# Designing a minibinder against FliW

The target is FliW from Bacillaceae, a flagellar assembly factor that associates with the filament protein flagellin. Its binding site here spans strands, short helices and loops, with aromatic and aliphatic side chains lying among polar ones. The binder is an 86-residue miniprotein that meets it with two helices, two strands and connecting loops.

Target sequence: MKVDTLYFGEMEIKEESLIHFEAGLPGFQDEKKFIVLKLPDNKAFQILQSIQTRELAFVLTVPYFTYQDYEFDLDNGTISQLDIEKPEDVSVYSIVTLQDTLKNSTLNLQAPVVINVRNNKGKQIVLNDQRYKTKHPLQPESEGVAHASSYTKSR

Starting binder: MTEEEKEVRKKALEITFKKMFESKPDFSELLSYAEKVDDGSGSWRIRPDGNPEIVKKYRKKFREFLKRFNKLEEKLIKELEKELKQ

Modelled complex:
């Protein structure tokens, strides 16, 4: 199938590669079908592109490369909803909030995107953990302390 | 920031992603580690518990990727801003 994408124009994709978000995403509840566009040679930095809305694309990254202490519990409800059966089903991403440049951009650690790679079901979940905010530096000056309280929100 | 400056940054970001998309193929995959929490809740704990040398390698590659991205993006912003002044 052909999909108009924000960064790469029209692309031919396979329907088998669609990621299904049954509940949509927070703030985009009618957007239920996405594709993951991978940058060549780097699976840790990807684009989650709506198949319905060209302008709706999210930059995804693997939070562990920047914030090495990042961890959370995935509740039984989400495990059941995504049909997660084994550890290798689970992939975790954080959405990058783009600012005027990628250097100034931030990482949403409060609301990770979880994808079951066996069945391509995805969900953005909201963590109830005071350590994790919606805006952590993507490129911090010091390596990777996810719960450093020195970050300033929206400023 | 003016609307023109916003368009420059949007264009530079788009061009930079496109250029970086043409990079060499990925050589490996890093996985999240998931394990059942032993408290009866049915929850799983998600953390970056993989092969430490592979994780270290990919953190280094990620930082190098970001440095290249930042440098290219900055260069394109300057070039596009110069074109606006002409």
């Amino acid at each position: 199938m052909k999909v108009d994408t924000l960064y790469f124009g029209e692309m031919e994709i396979k329907e088998e590669s669609l990621i299904h978000f049954e509940a949509g995403l927070p703030g985009f509840q009618d957007e239920k079908k996405f594709i993951v566009l991978k940058l060549p040679d780097n699976k840790a930095f990807q684009i989650l592109q709506s198949i319905q809305t060209r302008e709706l694309a999210f930059v995804l990254t693997v939070p562990y490369f920047t914030y090495q202490d990042y961890e959370f519990d995935l509740d039984n409800g989400t495990i059941s909803q995504l049909d997660i059966e084994k550890p290798e089903d689970v992939s975790v991403y954080s959405i990058v909030t783009l600012q005027d440049t990628l250097k100034n951009s931030t990482l949403n650690l409060q609301a990770p995107v979880v994808i079951n790679v066996r069945n391509n079901k995805g969900k953005q979940i909201v963590l109830n953990d005071q350590r994790y905010k919606t805006k952590h530096p993507l490129q911090p000056e010091s390596e990777g302390v996810a719960h450093a309280s020195s970050y300033t929100k929206s400023r | 920031m003016t609307e023109e400056e916003k368009e420059v940054r949007k264009k530079a970001l788009e061009i930079t992603f496109k250029k970086m998309f043409e990079s060499k193929p990925d050589f490996s995959e890093l996985l999240s580690y998931a394990e059942k929490v032993d408290d009866g809740s049915g929850s799983w704990r998600i953390r970056p518990d993989g092969n430490p040398e592979i994780v270290k390698k990919y953190r280094k590659k990620f930082r190098e990727f970001l440095k290249r991205f930042n440098k290219l993006e900055e260069k394109l912003i300057k070039e596009l801003e110069k074109e606006l002044k002409q």

All structures and outcomes here come from a structural model, so they are plausible predictions that no experiment has checked. Each step makes one or more replacements in the working design, the best binder up to that point.

## The second helix and the strand pairing

Q: Step 1 is E73L. The binder's Glu73, in helix 2, rests against the target's Thr101 and hydrogen-bonds to the backbone of its Leu102. What happens with leucine there?

A: Predicted affinity decreases, and the starting binder remains the working design. The model cannot place Leu73 with confidence, so its contacts are unknown. Leucine's side chain cannot hydrogen-bond, and losing that link is a plausible cause.

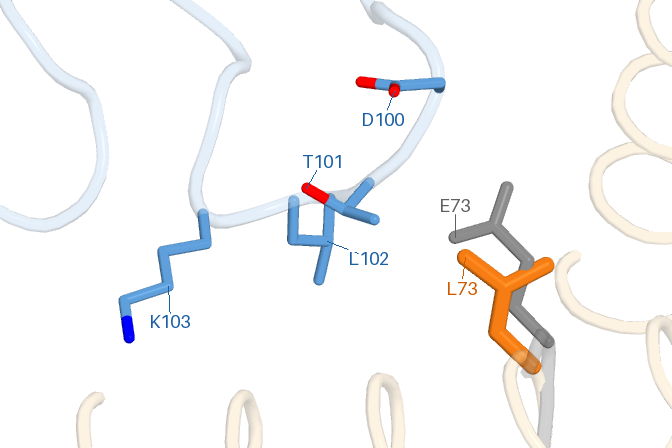
E73L beside the target's Thr101 and Leu102, with the old side chain in gray, the new one in orange and target residues in blue. In every panel, a dashed line is a polar contact in that particular model; some don't hold up in repeat predictions, and the text doesn't count them.

Q: The binder's Trp44, in strand 2, pairs through its backbone with the target's Leu74 and lies against Ile79 and the stretch from Ile84 to Pro87. What does W44L do in step 2?

A: Predicted affinity is essentially unchanged, and the replacement is not kept. Leu44 holds the backbone pairing and still touches Ile79, while the binder's Ser41 gains a backbone hydrogen bond to the target's Asn76. The large ring's wider reach appears dispensable.

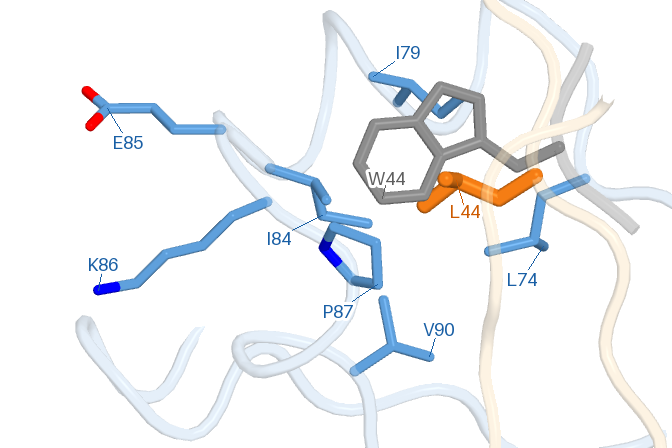
W44L with the target's Leu74, Ile79 and Ile84 to Pro87.

## Around the target's Phe45 and Phe65

Q: Step 3 combines F17W, F62L and R63T. The binder's Phe17, in helix 1, touches the target's Phe45 and Val59. In helix 2, Phe62 touches the target's Ala44, Phe45 and Phe65, while Arg63 has no lasting partner. How does the combination fare?

A: The modelled interface deteriorates, so all three are dropped. Trp17 adds the target's Tyr7 to its neighbours, Leu62 keeps the same partners, and Thr63 stays out of contact. Tryptophan may crowd its site or leucine may underfill its own, but the effects cannot be separated.

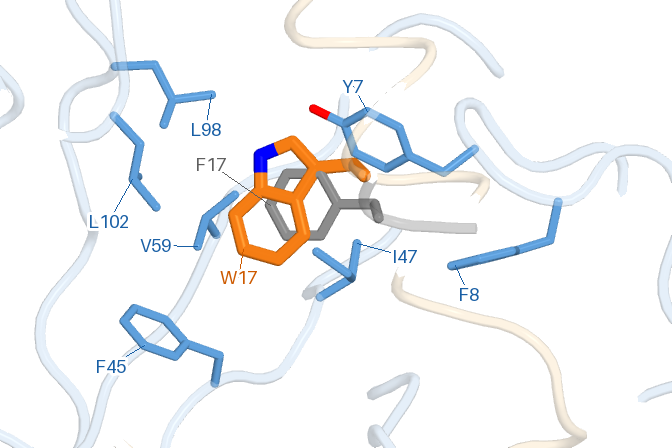
F17W among the target's Tyr7, Phe45, Ile47, Val59 and Leu98.

Q: In helix 2, the binder's Arg59 leans on the target's Phe65 and hydrogen-bonds to its Gln68. What follows from R59Q in step 4?

A: This variant is predicted to bind better and becomes the working design. Gln59 still meets Phe65 but now hydrogen-bonds to the backbone of the target's Tyr64. A shorter, neutral amide probably suits this spot because it can reach the main chain without holding a charge against an aromatic ring. Elsewhere, the binder's Met20 settles against the target's Phe45 and Leu102.

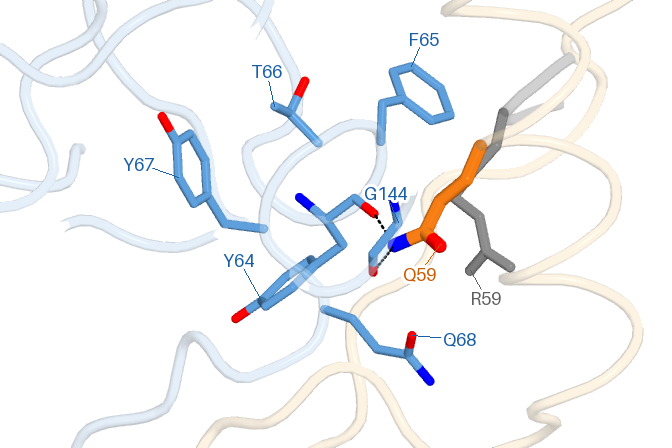
R59Q alongside the target's Tyr64, Phe65 and Gln68.

Q: Step 5 tries S28W in a binder loop, where Ser28 makes a backbone hydrogen bond with the target's Lys43. What is the effect?

A: The replacement is predicted to impair binding and is discarded. Trp28 lies against the target's Lys43 and Phe65, but the hydrogen bond is gone, and helix 1 loses touch with the target's Ile47, Thr101 and Leu102. A bulky residue may reshape the loop and unsettle the neighbouring helix.

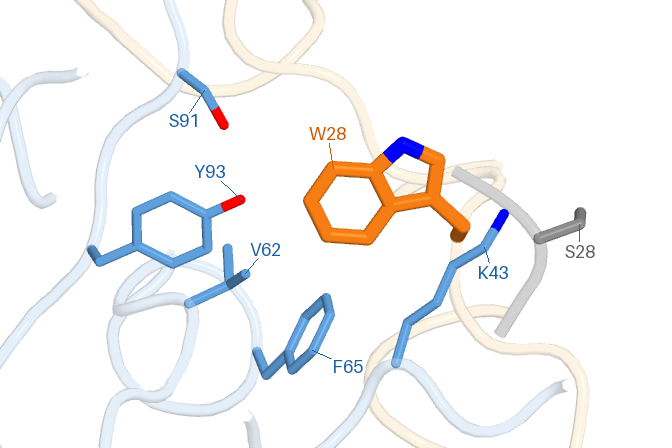
S28W near the target's Lys43 and Phe65.

## Strand 2 and the flanking helices

Q: Step 6 is W44Y, at the binder tryptophan that pairs with the target's Leu74 and covers Ile79 and Ile84 to Pro87. How does tyrosine compare?

A: The design is predicted to bind about as well as before, and Trp44 stays. Tyr44 preserves the pairing and most of the packing, and it hydrogen-bonds to the backbone of the target's Glu85. As with leucine, the shared backbone pairing seems to matter more than the exact side chain.

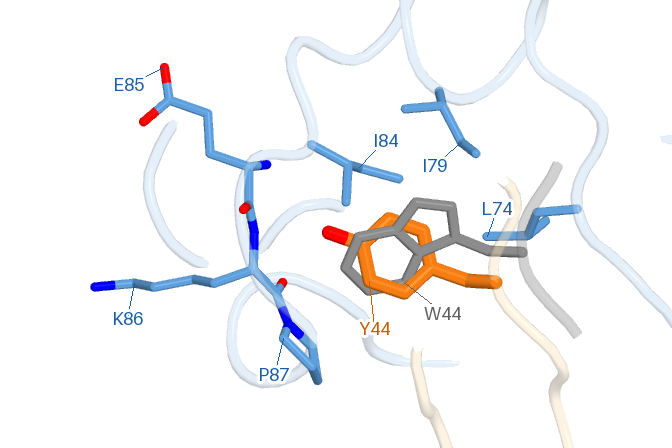
W44Y with the target's Leu74, Ile79, Glu85 and Pro87.

Q: Step 7 brings together F17Y, S23T and S28L. The binder's Phe17 now sits against the target's Ile47, Val59 and Leu98, Ser23 has no regular contact, and Ser28 has its backbone bond to the target's Lys43. What results?

A: Predicted affinity decreases sharply, and none is retained. Tyr17 keeps Leu98 and meets the target's Tyr7, but leaves Ile47 and Val59. Thr23 makes a backbone hydrogen bond with the target's Asn42, while Leu28 loses contact. A hydroxyl in a greasy site and a disturbed loop are both possible causes, though neither is tested alone here.

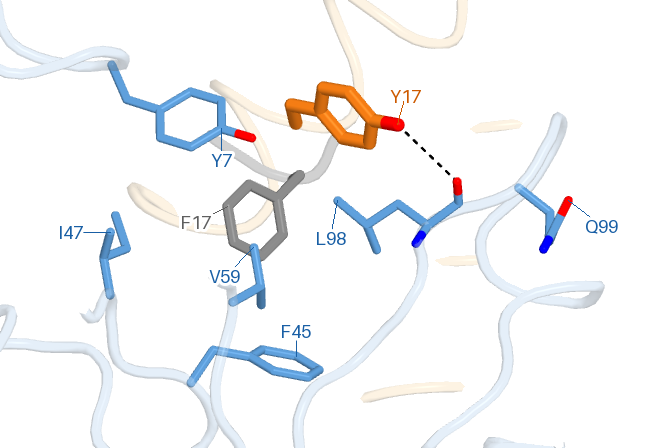
F17Y with the target's Tyr7, Ile47, Val59 and Leu98.

Q: The binder's Leu66, in helix 2, nestles against the target's Phe45, Leu138 and Gln139. What does step 8, L66E, do?

A: It is predicted to impair binding severely, so leucine stays. Glu66 touches only Gln139, and the binder's Met20 also comes away from the target's Phe45 and Leu102. A carboxylate is costly to shield from water, which probably makes it a poor fit for this hydrophobic cluster.

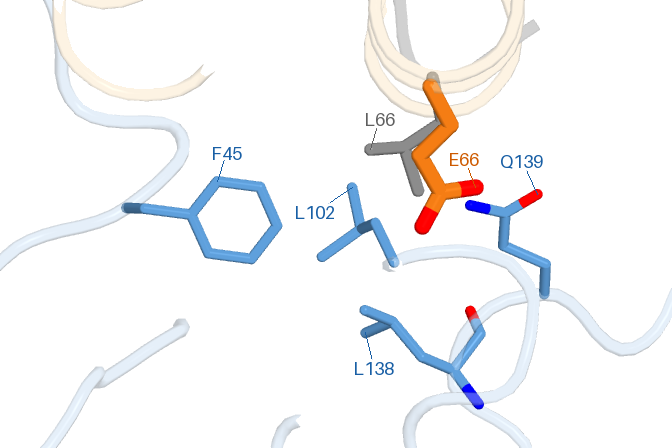
L66E facing the target's Phe45, Leu138 and Gln139.

Q: Step 9 is I46F in strand 2. The binder's Ile46 shares a backbone hydrogen bond with the target's Phe72 and touches both that residue and Leu74. How does a ring fare here?

A: Predicted affinity holds steady, and the working design keeps isoleucine. Phe46 retains these contacts and reaches the target's Val90, which the binder's Ala34 no longer touches. One hydrophobic contact may simply substitute for another.

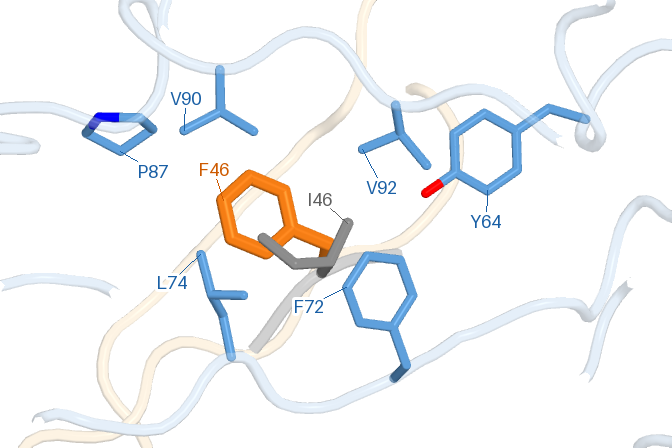
I46F among the target's Phe72, Leu74 and Val90.

Q: Further along helix 2, the binder's Ile77 only grazes the target's Thr101. What comes of I77L in step 10?

A: The modelled interface is no better or worse, and the replacement is set aside. Leu77 has no persistent contact with FliW, as seems reasonable for a conservative swap at the rim.

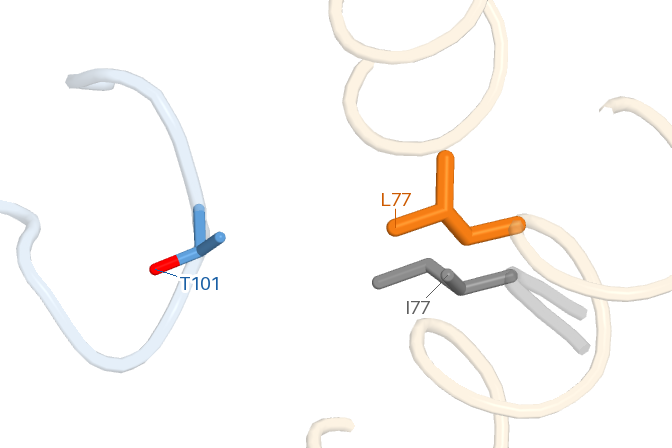
I77L near the target's Thr101.

Q: Step 11 joins E22G, W44F and I46F. The binder's Glu22, in helix 1, brushes the target's Leu39 and Asn42. Trp44 pairs with the target's Leu74 and covers Ile79 and Ile84 to Pro87, while Ile46 pairs with Phe72 and touches Leu74. What do they do together?

A: The variant is predicted to bind worse and is not adopted. Both phenylalanines keep their backbone pairing, with Phe46 now reaching the target's Tyr64 and Val92, and Gly22 skims the target's Phe8. The binder shifts on FliW, and its Met20 leaves the target's Phe45 and Leu102. Glycine tends to weaken helices and I46F alone is neutral, so E22G is a suspect, but the paired rings could also be responsible.

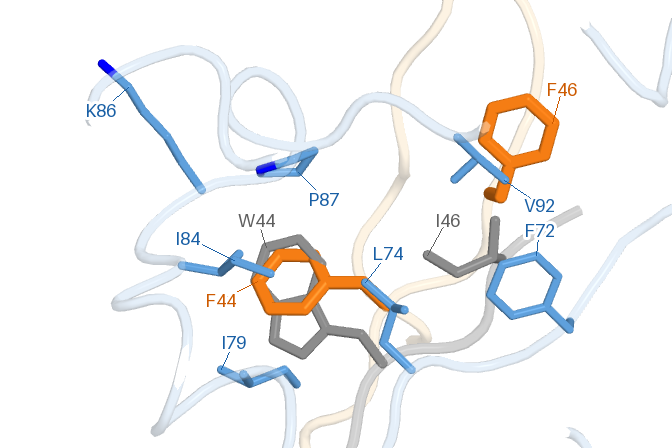
W44F and I46F with the target's Phe72, Leu74, Ile79, Pro87 and Val92.

## Helix 1 and strand 1

Q: The binder's Met20 makes a backbone hydrogen bond with the target's Asn42 and tucks against its Phe45 and Leu102. What happens with M20F in step 12?

A: The modelled interface deteriorates, so methionine remains. Phe20 has only a glancing contact with Asn42 and misses both hydrophobic partners. A flexible chain can probably enter a space that a rigid ring cannot.

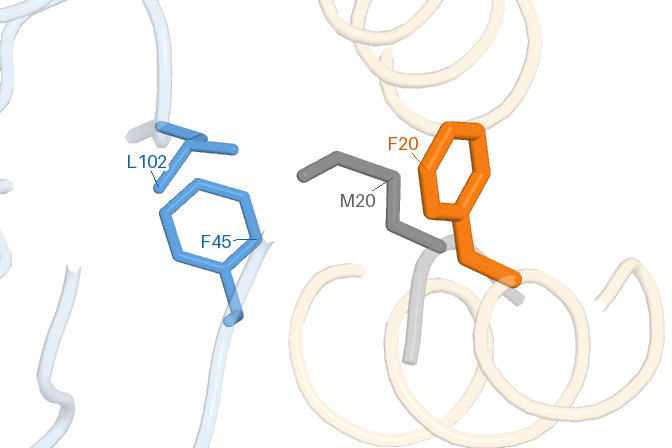
M20F beside the target's Phe45 and Leu102.

Q: Step 13 makes F17L alone, where the binder's phenylalanine touches the target's Ile47, Val59 and Leu98. How does it turn out?

A: Predicted affinity increases, and Leu17 enters the working design. Leucine itself touches only Leu98, but the binder's Phe21 now reaches the target's Tyr7 and Val59, and Glu22 meets the target's Phe8. A smaller side chain may let helix 1 seat more comfortably, which would also fit the poorer results of the combinations containing tryptophan or tyrosine here.

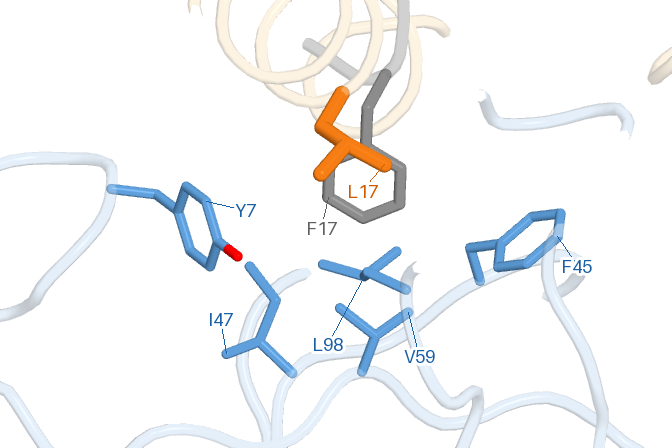
F17L among the target's Tyr7, Ile47, Val59 and Leu98.

Q: Step 14 combines F21L, E29D and S32Y. The binder's Phe21 contacts the target's Tyr7, Phe8, Lys38, Phe45, Ile47 and Val59, with a backbone hydrogen bond to Asn42. Its loop residue Glu29 skims the target's Lys43, and Ser32, in strand 1, touches the target's Tyr64 and Val92. What is the outcome?

A: The modelled interface improves, and all three are carried forward. Leu21 keeps the Asn42 bond and fits against the target's Phe8, Phe45, Gln46 and Ile47, while Asp29 has no stable partner. Tyr32 spreads over the target's Val62, Tyr64, Ser91 and Val92 and hydrogen-bonds to the Val92 backbone. A ring that both covers surface and satisfies a backbone group is an attractive explanation, but no replacement can be credited alone.

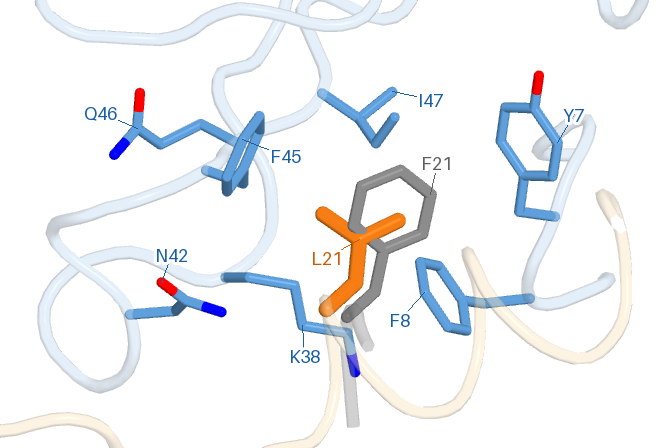
F21L with the target's Phe8, Asn42, Phe45, Gln46 and Ile47.

## The rim of helix 2

Q: The binder's Lys67 makes only faint contact with the target's Gln139. What does K67Q do in step 15?

A: Predicted affinity stays much the same, and lysine is retained. Gln67 is just as loosely associated with Gln139, so charge at this peripheral position seems to matter little.

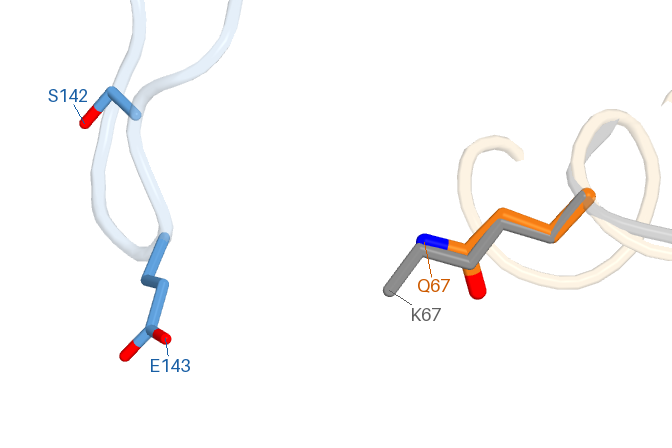
K67Q near the target's Ser142 and Glu143.

## What FliW wants from a binder

The best design comes from step 14 and carries F17L, F21L, E29D, S32Y and R59Q. It is predicted to bind far better than the starting binder, and its interface is modelled with confidence.

Final binder: MTEEEKEVRKKALEITLKKMLESKPDFSDLLYYAEKVDDGSGSWRIRPDGNPEIVKKYQKKFREFLKRFNKLEEKLIKELEKELKQ

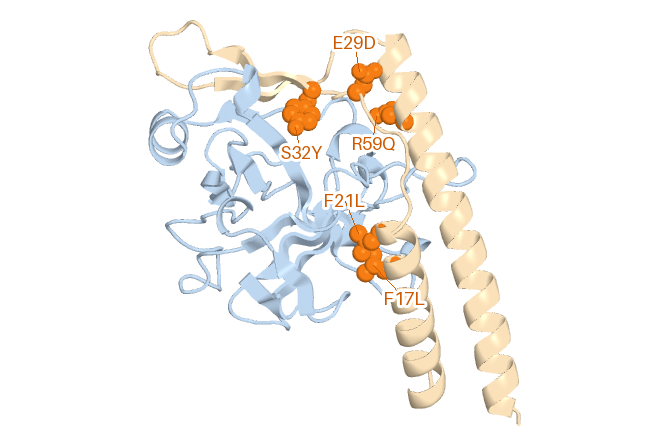
The whole final complex, with FliW in pale blue, the binder in pale orange and side chains that differ from the start as orange spheres.

The predictions favor a hydrophobic centre around the target's Phase45 region, formed by the binder's Met20, Leu21, Phe62, Phe65 and Leu66. Helix 1 does best with nonaromatic hydrophobic side chains: leucine at 17, methionine at 20 and, as part of a combination, leucine at 21. Strand 2 pairs with the target's Phe72 and Leu74 through binder positions 46 and 44, each of which tolerates some change of size on its own.

The predictions also favor polar groups that reach the target's backbone: the binder's Gln59 to Tyr64, Glu73 to Leu102 and, with less certainty, Tyr32 to Val92. Modest changes at binder positions 67 and 77 make little difference. They argue against a negative charge at 66, leucine at 73, bulk at 28 and aromatic rings at 17 or 20.